Reading a thioesterase interface: worked problems in minibinder design

The target is a PaaI family thioesterase from Alcaligenaceae bacterium, and the binder is a 69-residue minibinder.

Target sequence: MNDTEQIPGEPLADSSSQGWREHHPRGLMGTIGPLLSRQEEQGRAFAFQIDERHLNLVGVVHGGTVTALVDQAISTVAWEHNGRSPCLTVQLNMTFLRATSPGETLVARGRVTHQTGSMLFLEGEVRAGDALVATAQAIMKRVSPERLPKD

Starting binder sequence: SEFLEYFFPEGTNRFQVGNKIFDYFKERKDYFGFKNEKELFEFLFDATINGDADRLYLFLKQYDKEKLQ

Modelled complex:
Amino acid sequence: MNDTEQIPGEPLADSSSQGWREHHPRGLMGTIGPLLSRQEEQGRAFAFQIDERHLNLVGVVHGGTVTALVDQAISTVAWEHNGRSPCLTVQLNMTFLRATSPGETLVARGRVTHQTGSMLFLEGEVRAGDALVATAQAIMKRVSPERLPKD
Amino acid sequence: SEFLEYFFPEGTNRFQVGNKIFDYFKERKDYFGFKNEKELFEFLFDATINGDADRLYLFLKQYDKEKLQ
């Protein structure tokens, strides 16, 4: 029951039958969530189902919403590539190509394009269906787990 | 117990714990309560991104009780 009523225009059963899983992280991604993910052959994809919370003042999806989603996808691919150890974003460049509206589902994917001993270089994209909504380029820095905050 | 301390030494964060859990069970091909490796990994991933170290601890505690003690 929990998030079914909060995803307008898309039945929960359709999302689950396509392999999407719901996550409820603390912080930003939970606040604008729920965050959906699906493991794919080339990496884990992430999605938001867009509603009024995600809009800018003119009534289309906020660039920040799109950015947060692709940052999640890029960061997760970097994490997977880095032996399941986190990386920190050094740079994230966005190109916004298409406006989106409530009722649409945005899907973000990332891939590693290059690496050095301490850095990963990545590309990301966000789509609504087949339509390209945004592209991204990122630089991520590997971080020793000992230097991350303790839980 | 020594089993639990292996996964939660002082100064450990949830990313280190999740990796240790996944590697431990993958190496032994023992998915304790999960259908397969994919479902174990999805559990660990969800706990990790939600910041829920308690779920990781409870999972290991149950395993220790049922399989090692």

Thioesterases cut thioester bonds, such as those joining acyl groups to coenzyme A. The part of the target that matters here mixes positive charge with greasy and aromatic surface. R21, H23, R44 and F46 lie on strands, T76 and W79 on a helix, and R84, P86, L148 and D151 on loops, with P145 at a helix.

Two binder helices and the loop before them cover this site. In the first stretch, N13 hydrogen-bonds to the backbone of P145 and touches L148, R14 forms a salt bridge with D151, F15 meets P86, and N19 and D23 both engage R84. In the second, E39 and E42 pair with target arginines, F41 rests on W79, F45 fills a pocket lined by H23, R44, F46, T76 and W79, and D46 and N50 hold H23 and H24.

Structures and outcomes alike are computed: a model predicts each interface and judges the binding from it, and nothing here is measured. Whether any of these designs really binds is unknown. Each variant below is compared with the reference, meaning the best design so far, which at first is the starting design.

Problem: The mutation is G11S. G11 sits in the loop ahead of the first contact helix and makes only marginal contact with the target's K150. What does a small hydroxyl side chain do here?

Solution: The modelled interaction gets weaker, and the reference stays as it was. The model does not settle on a trustworthy placement for this variant, so S11 has no contacts to read. With so little contact at G11 to begin with, the interface offers no clear reason for the loss.

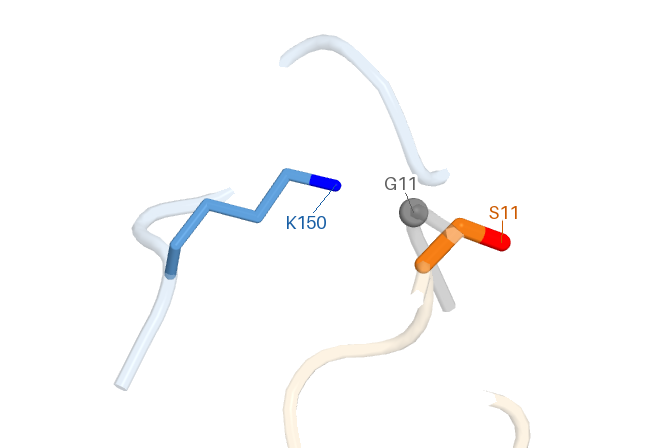
Close-up of G11S, with the old side chain in gray, the new one in orange and the target's K150 in blue. These views use one predicted model apiece and draw its polar contacts as dashes; the discussion ignores those that don't recur across predictions.

Problem: Next comes E39Y. E39, on the second contact helix, forms a salt bridge with the target's R21. Can a large, neutral aromatic ring take the place of that negative charge?

Solution: The mutation is computed to be unfavorable, and E39 is kept. The predicted placement is too uncertain to show what Y39 would touch. A likely reason is that tyrosine carries no negative charge to pair with R21.

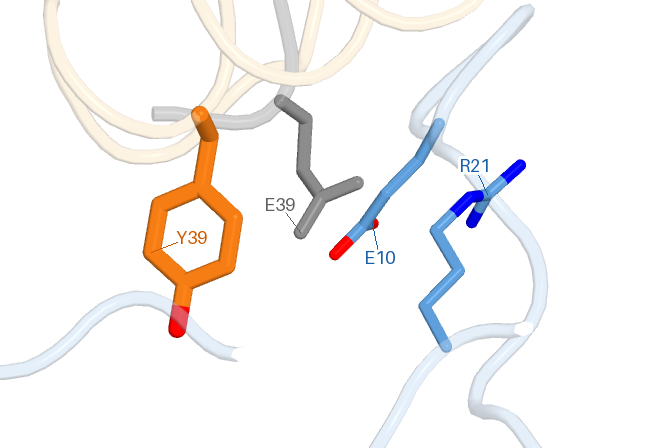
Close-up of E39Y with the target's E10 and R21.

Problem: The same position is now given the opposite charge, E39R. The residue being replaced is again the glutamate that pairs with R21. What should happen to predicted binding?

Solution: There is a predicted loss, and the reference does not change. Once more the model gives no dependable placement. Two positive side chains would be expected to repel, so R39 probably suits the neighborhood of R21 poorly.

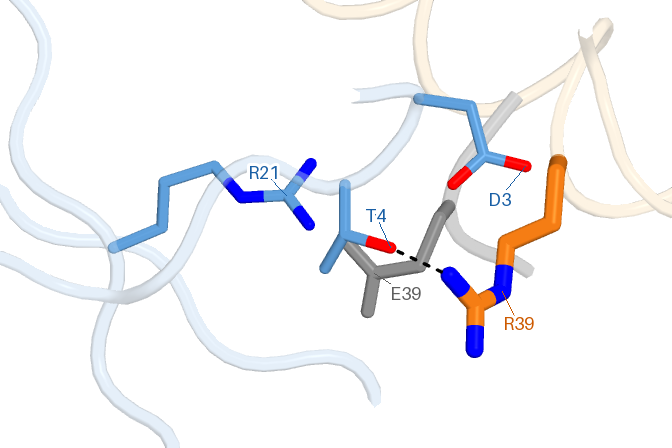
Close-up of E39R with the target's D3, T4 and R21.

Problem: D23E keeps the charge and lengthens the side chain by one carbon. D23, on the first contact helix, forms a salt bridge with the target's R84. Is the charge alone enough?

Solution: Predicted binding is far weaker, so D23 remains. The variant's placement is not reliable enough to say whether E23 still meets R84. Since the charge is unchanged, the extra length is the likelier source of trouble, though the contacts cannot confirm it.

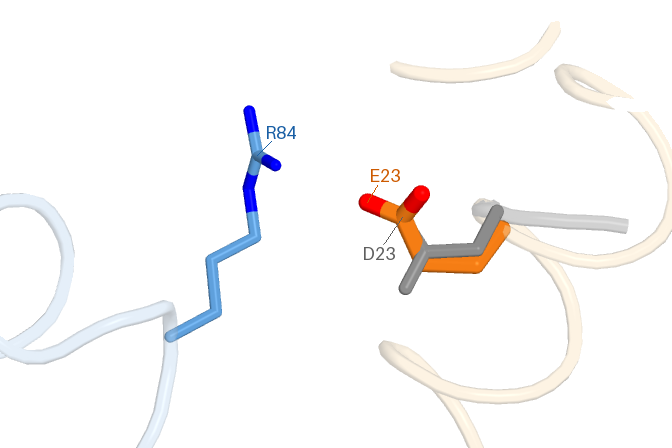
Close-up of D23E with the target's R84.

Problem: In E42V a charged residue gives way to a small greasy one. E42 lies along R21 and forms salt bridges with both R21 and R44 of the target. Can valine stand in for it?

Solution: The mutation is predicted to weaken binding by a large margin, and it is not carried forward. No confident arrangement of the interface emerges. Valine has no charge to offer the two arginines, which plausibly accounts for much of the loss.

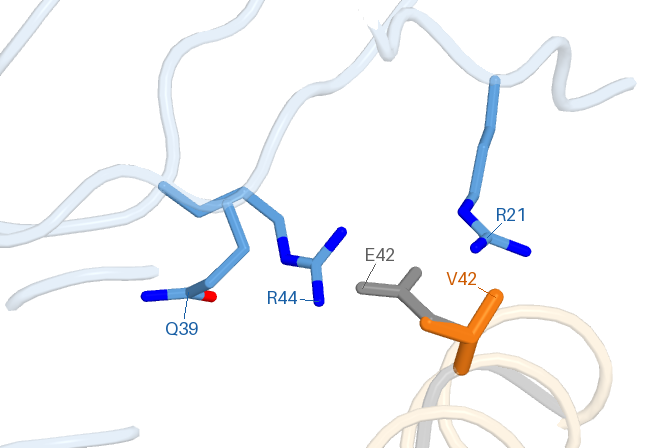
Close-up of E42V, the variant laid onto the earlier design's pose, with the target's R21, Q39 and R44.

Problem: G33L places a greasy side chain in a binder loop away from the interface. G33 has no steady contact with the target. Can a mutation here matter at all?

Solution: The modelled interaction gets stronger, and G33L is carried forward into the new reference. L33 itself still has no steady contact with the target, while F15, on the first contact helix, now also touches W79. The effect is therefore probably indirect, perhaps through the binder's own shape, but the contacts do not show how.

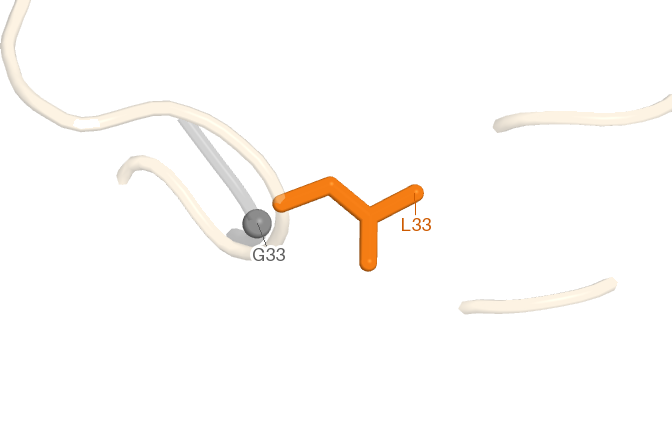
Close-up of G33L, where no target residue is close enough to be drawn.

Problem: With L33 in place, E42R reverses the charge at position 42. E42 still bridges R21 and R44 of the target. What does an arginine do between two arginines?

Solution: It is computed to be strongly unfavorable, and E42 stays. The model finds no placement it can trust. Repulsion among like charges is the simplest explanation.

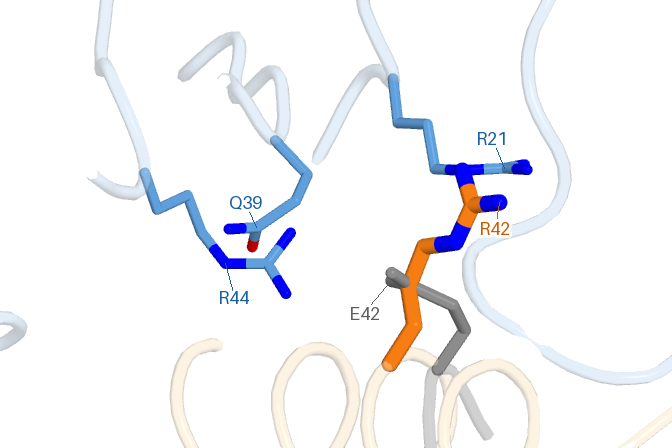
Close-up of E42R with the target's R21, Q39 and R44.

Problem: F45E puts a charged side chain in the aromatic pocket. F45, on the second contact helix, is surrounded by the target's H23, R44, F46, T76 and W79. Could the nearby R44 make a glutamate welcome?

Solution: A large predicted loss follows, and the reference keeps F45. The placement is again uncertain, so no new contact with R44 can be claimed. Glutamate probably gives up the greasy, aromatic contact that phenylalanine has with F46 and W79.

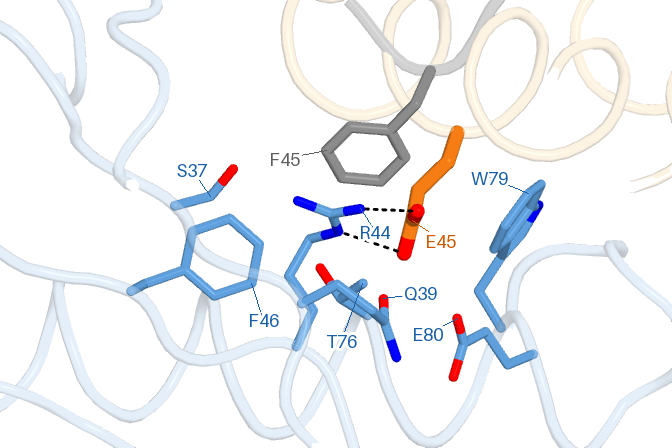
Close-up of F45E with the target's S37, Q39, R44, F46, T76, W79 and E80.

Problem: E42D is the gentlest change at position 42, the same charge on a side chain one carbon shorter. The glutamate it replaces touches R21 and pairs with both R21 and R44. Does the shorter acid serve as well?

Solution: Predicted binding is much weaker, and the mutation is dropped. D42 keeps the salt bridge with R44 but no longer engages R21. Elsewhere E39 also loses its salt bridge with R21, and F45 and D46 lose packing against H23, while N13, F15 and F41 pick up contacts with K150, L148 and E80. The shorter side chain probably cannot serve both arginines at once.

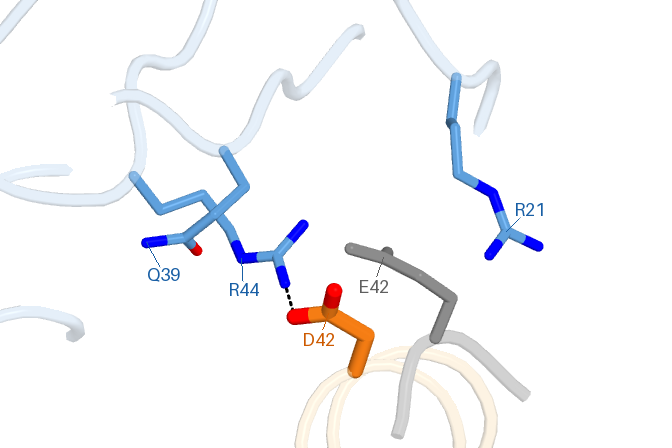
Close-up of E42D with the target's R21, Q39 and R44.

Problem: E42I offers a larger greasy side chain than valine at the same spot. E42's role in the reference is unchanged, with salt bridges to R21 and R44. Does extra bulk make up for the missing charge?

Solution: No; the modelled interaction gets far weaker, and E42 is retained. The model has no confident placement to offer. As with valine, the likely problem is an uncharged side chain facing two arginines.

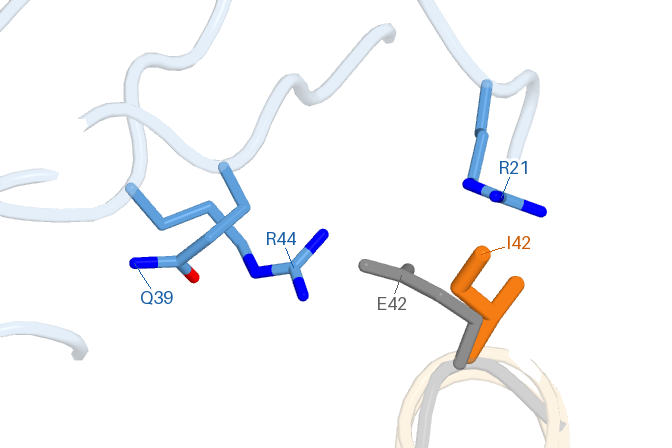
Close-up of E42I, the variant laid onto the earlier design's pose, with the target's R21, Q39 and R44.

Problem: E39R returns, this time in the reference that carries L33. E39 still pairs with R21 of the target. Does the new background make the arginine more acceptable?

Solution: The predicted loss is large, and the mutation is again left out. This time the model does place the binder, but in a shifted position: R39 has no steady contact with the target, and N50 loses its packing against H24 and P25. Repulsion from R21 would fit both attempts at this mutation.

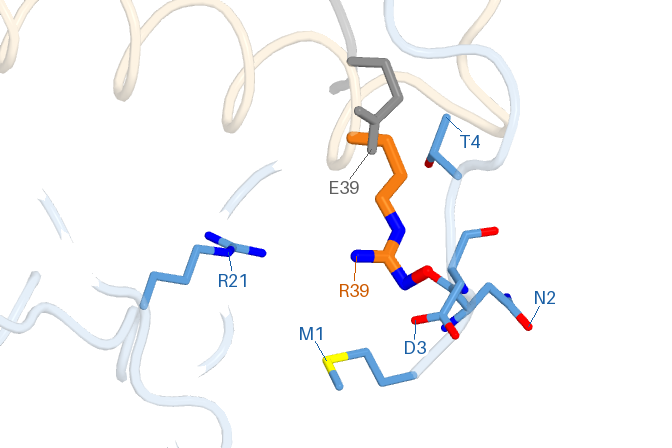
Close-up of E39R in the L33 background, with the target's M1, N2, D3, T4 and R21.

Problem: Q16W brings a large aromatic ring to the first contact helix. Q16 lies against the target's P145, with P86 and L148 nearby. Is a bigger greasy surface an advantage here?

Solution: The variant is predicted to bind more weakly, and Q16 stays. W16 does reach P86 and L148, but F15 loses both W79 and P86, and the hydrogen bond from N13 moves from the backbone of P145 to that of P149. The bulky ring probably displaces its neighbors, costing more than it brings.

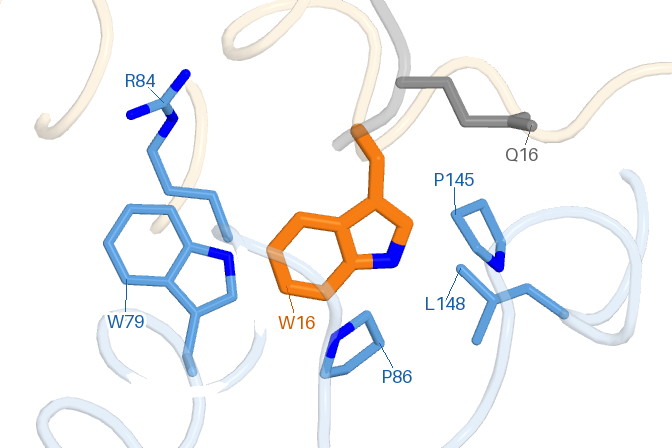
Close-up of Q16W with the target's W79, R84, P86, P145 and L148.

Problem: G18F adds an aromatic side chain where there was none, on the first contact helix. G18 has no steady contact with the target. Can this position be put to use?

Solution: There is a predicted gain, and the reference now carries G18F together with G33L. F18 lies against W79 and R84 of the target, while I49 loses contact with F46 and N50 with P25. An aromatic ring suits a surface that includes a tryptophan, and this new contact likely outweighs the small losses.

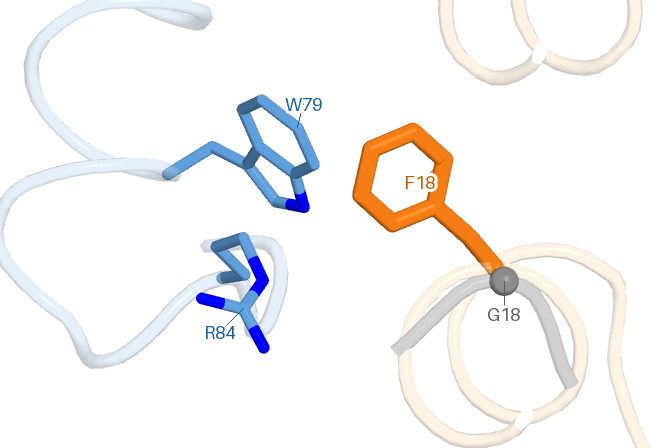
Close-up of G18F with the target's W79 and R84.

Problem: N19V trades a polar side chain for a greasy one of modest size. N19 touches the target's R84 and hydrogen-bonds both to its side chain and to its backbone. Is the contact enough without the hydrogen bonds?

Solution: The change is computed to be unfavorable, and N19 is kept. V19 still rests on R84, and F41 now touches it too, but the hydrogen bonds of N19 are gone, as are the one from N13 to the backbone of P145 and the salt bridge between D23 and R84. Valine's side chain cannot hydrogen-bond, which probably explains part of the loss.

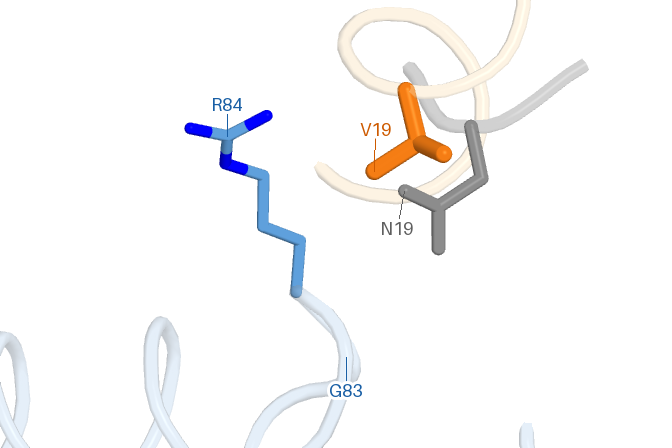
Close-up of N19V with the target's G83 and R84.

Problem: N50Y enlarges a residue near the end of the second contact helix. N50 touches the target's H24 and hydrogen-bonds to its backbone. Would a long aromatic side chain find more to hold?

Solution: It does, yet predicted binding is far weaker, and the reference is unchanged. Y50 reaches H23, P25, L35, F46 and Q72, with a hydrogen bond to Q72, and D52 gains a salt bridge with R26. Against this, the hydrogen bond to H24 disappears, R14 loses its salt bridge with D151, and F45 loses H23. The larger side chain may disturb those contacts, but they do not fully explain so large a drop.

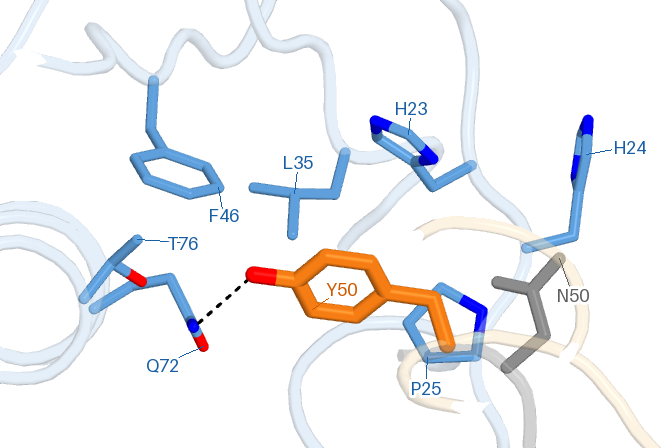
Close-up of N50Y with the target's H23, H24, P25, L35, F46, Q72 and T76.

Problem: F18V asks whether position 18 needs a ring or merely something greasy. F18 lies against W79 and R84 of the target. Can the smaller valine hold the same ground?

Solution: The modelled interaction gets weaker, and F18 remains. V18 has no steady contact with the target, although I49 gains L35 and F46. Valine is probably too small to reach what phenylalanine reaches.

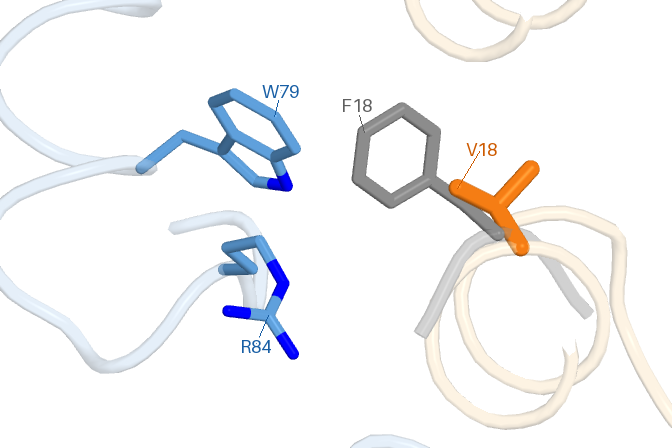
Close-up of F18V with the target's W79 and R84.

The best design overall is the starting binder with G33L and G18F, and its predicted binding is far stronger than the start's.

Final binder sequence: SEFLEYFFPEGTNRFQVFNKIFDYFKERKDYFLFKNEKELFEFLFDATINGDADRLYLFLKQYDKEKLQ

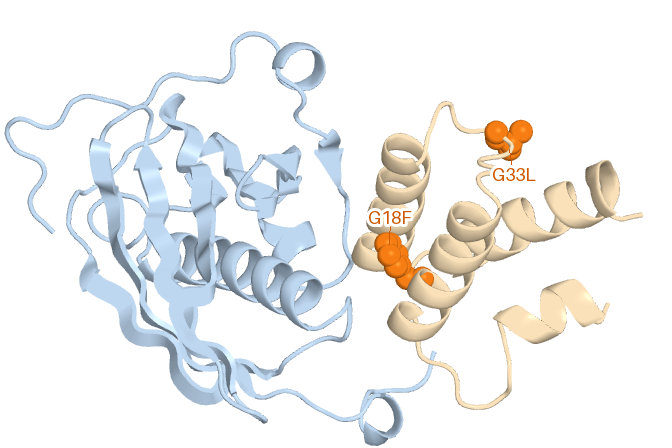
The whole final complex, with the target in pale blue, the binder in pale orange and the side chains that differ from the start as orange spheres.

What does this target want from a binder? The predictions favor negative charge facing its arginines, at a fitting length. Position 42 calls for glutamate: valine, isoleucine and arginine all do far worse, and so does aspartate, which keeps the charge but loses R21. Position 39 also favors glutamate over tyrosine or arginine. At position 23 aspartate is preferred to the longer glutamate, though that rests on one uncertain model.

Around W79 the predictions favor aromatic side chains. F18 adds useful contact that valine does not match, and F45 should not become an acid. More aromatic surface is not always better, however: tryptophan at 16 and tyrosine at 50 both make new contacts while disturbing others, so Q16 and N50 are best left alone. N19 should stay able to hydrogen-bond with R84.

Two lessons remain open. L33 helps in the predictions without touching the target, and S11 hurts for no visible reason, so positions at or beyond the edge of the interface deserve testing too.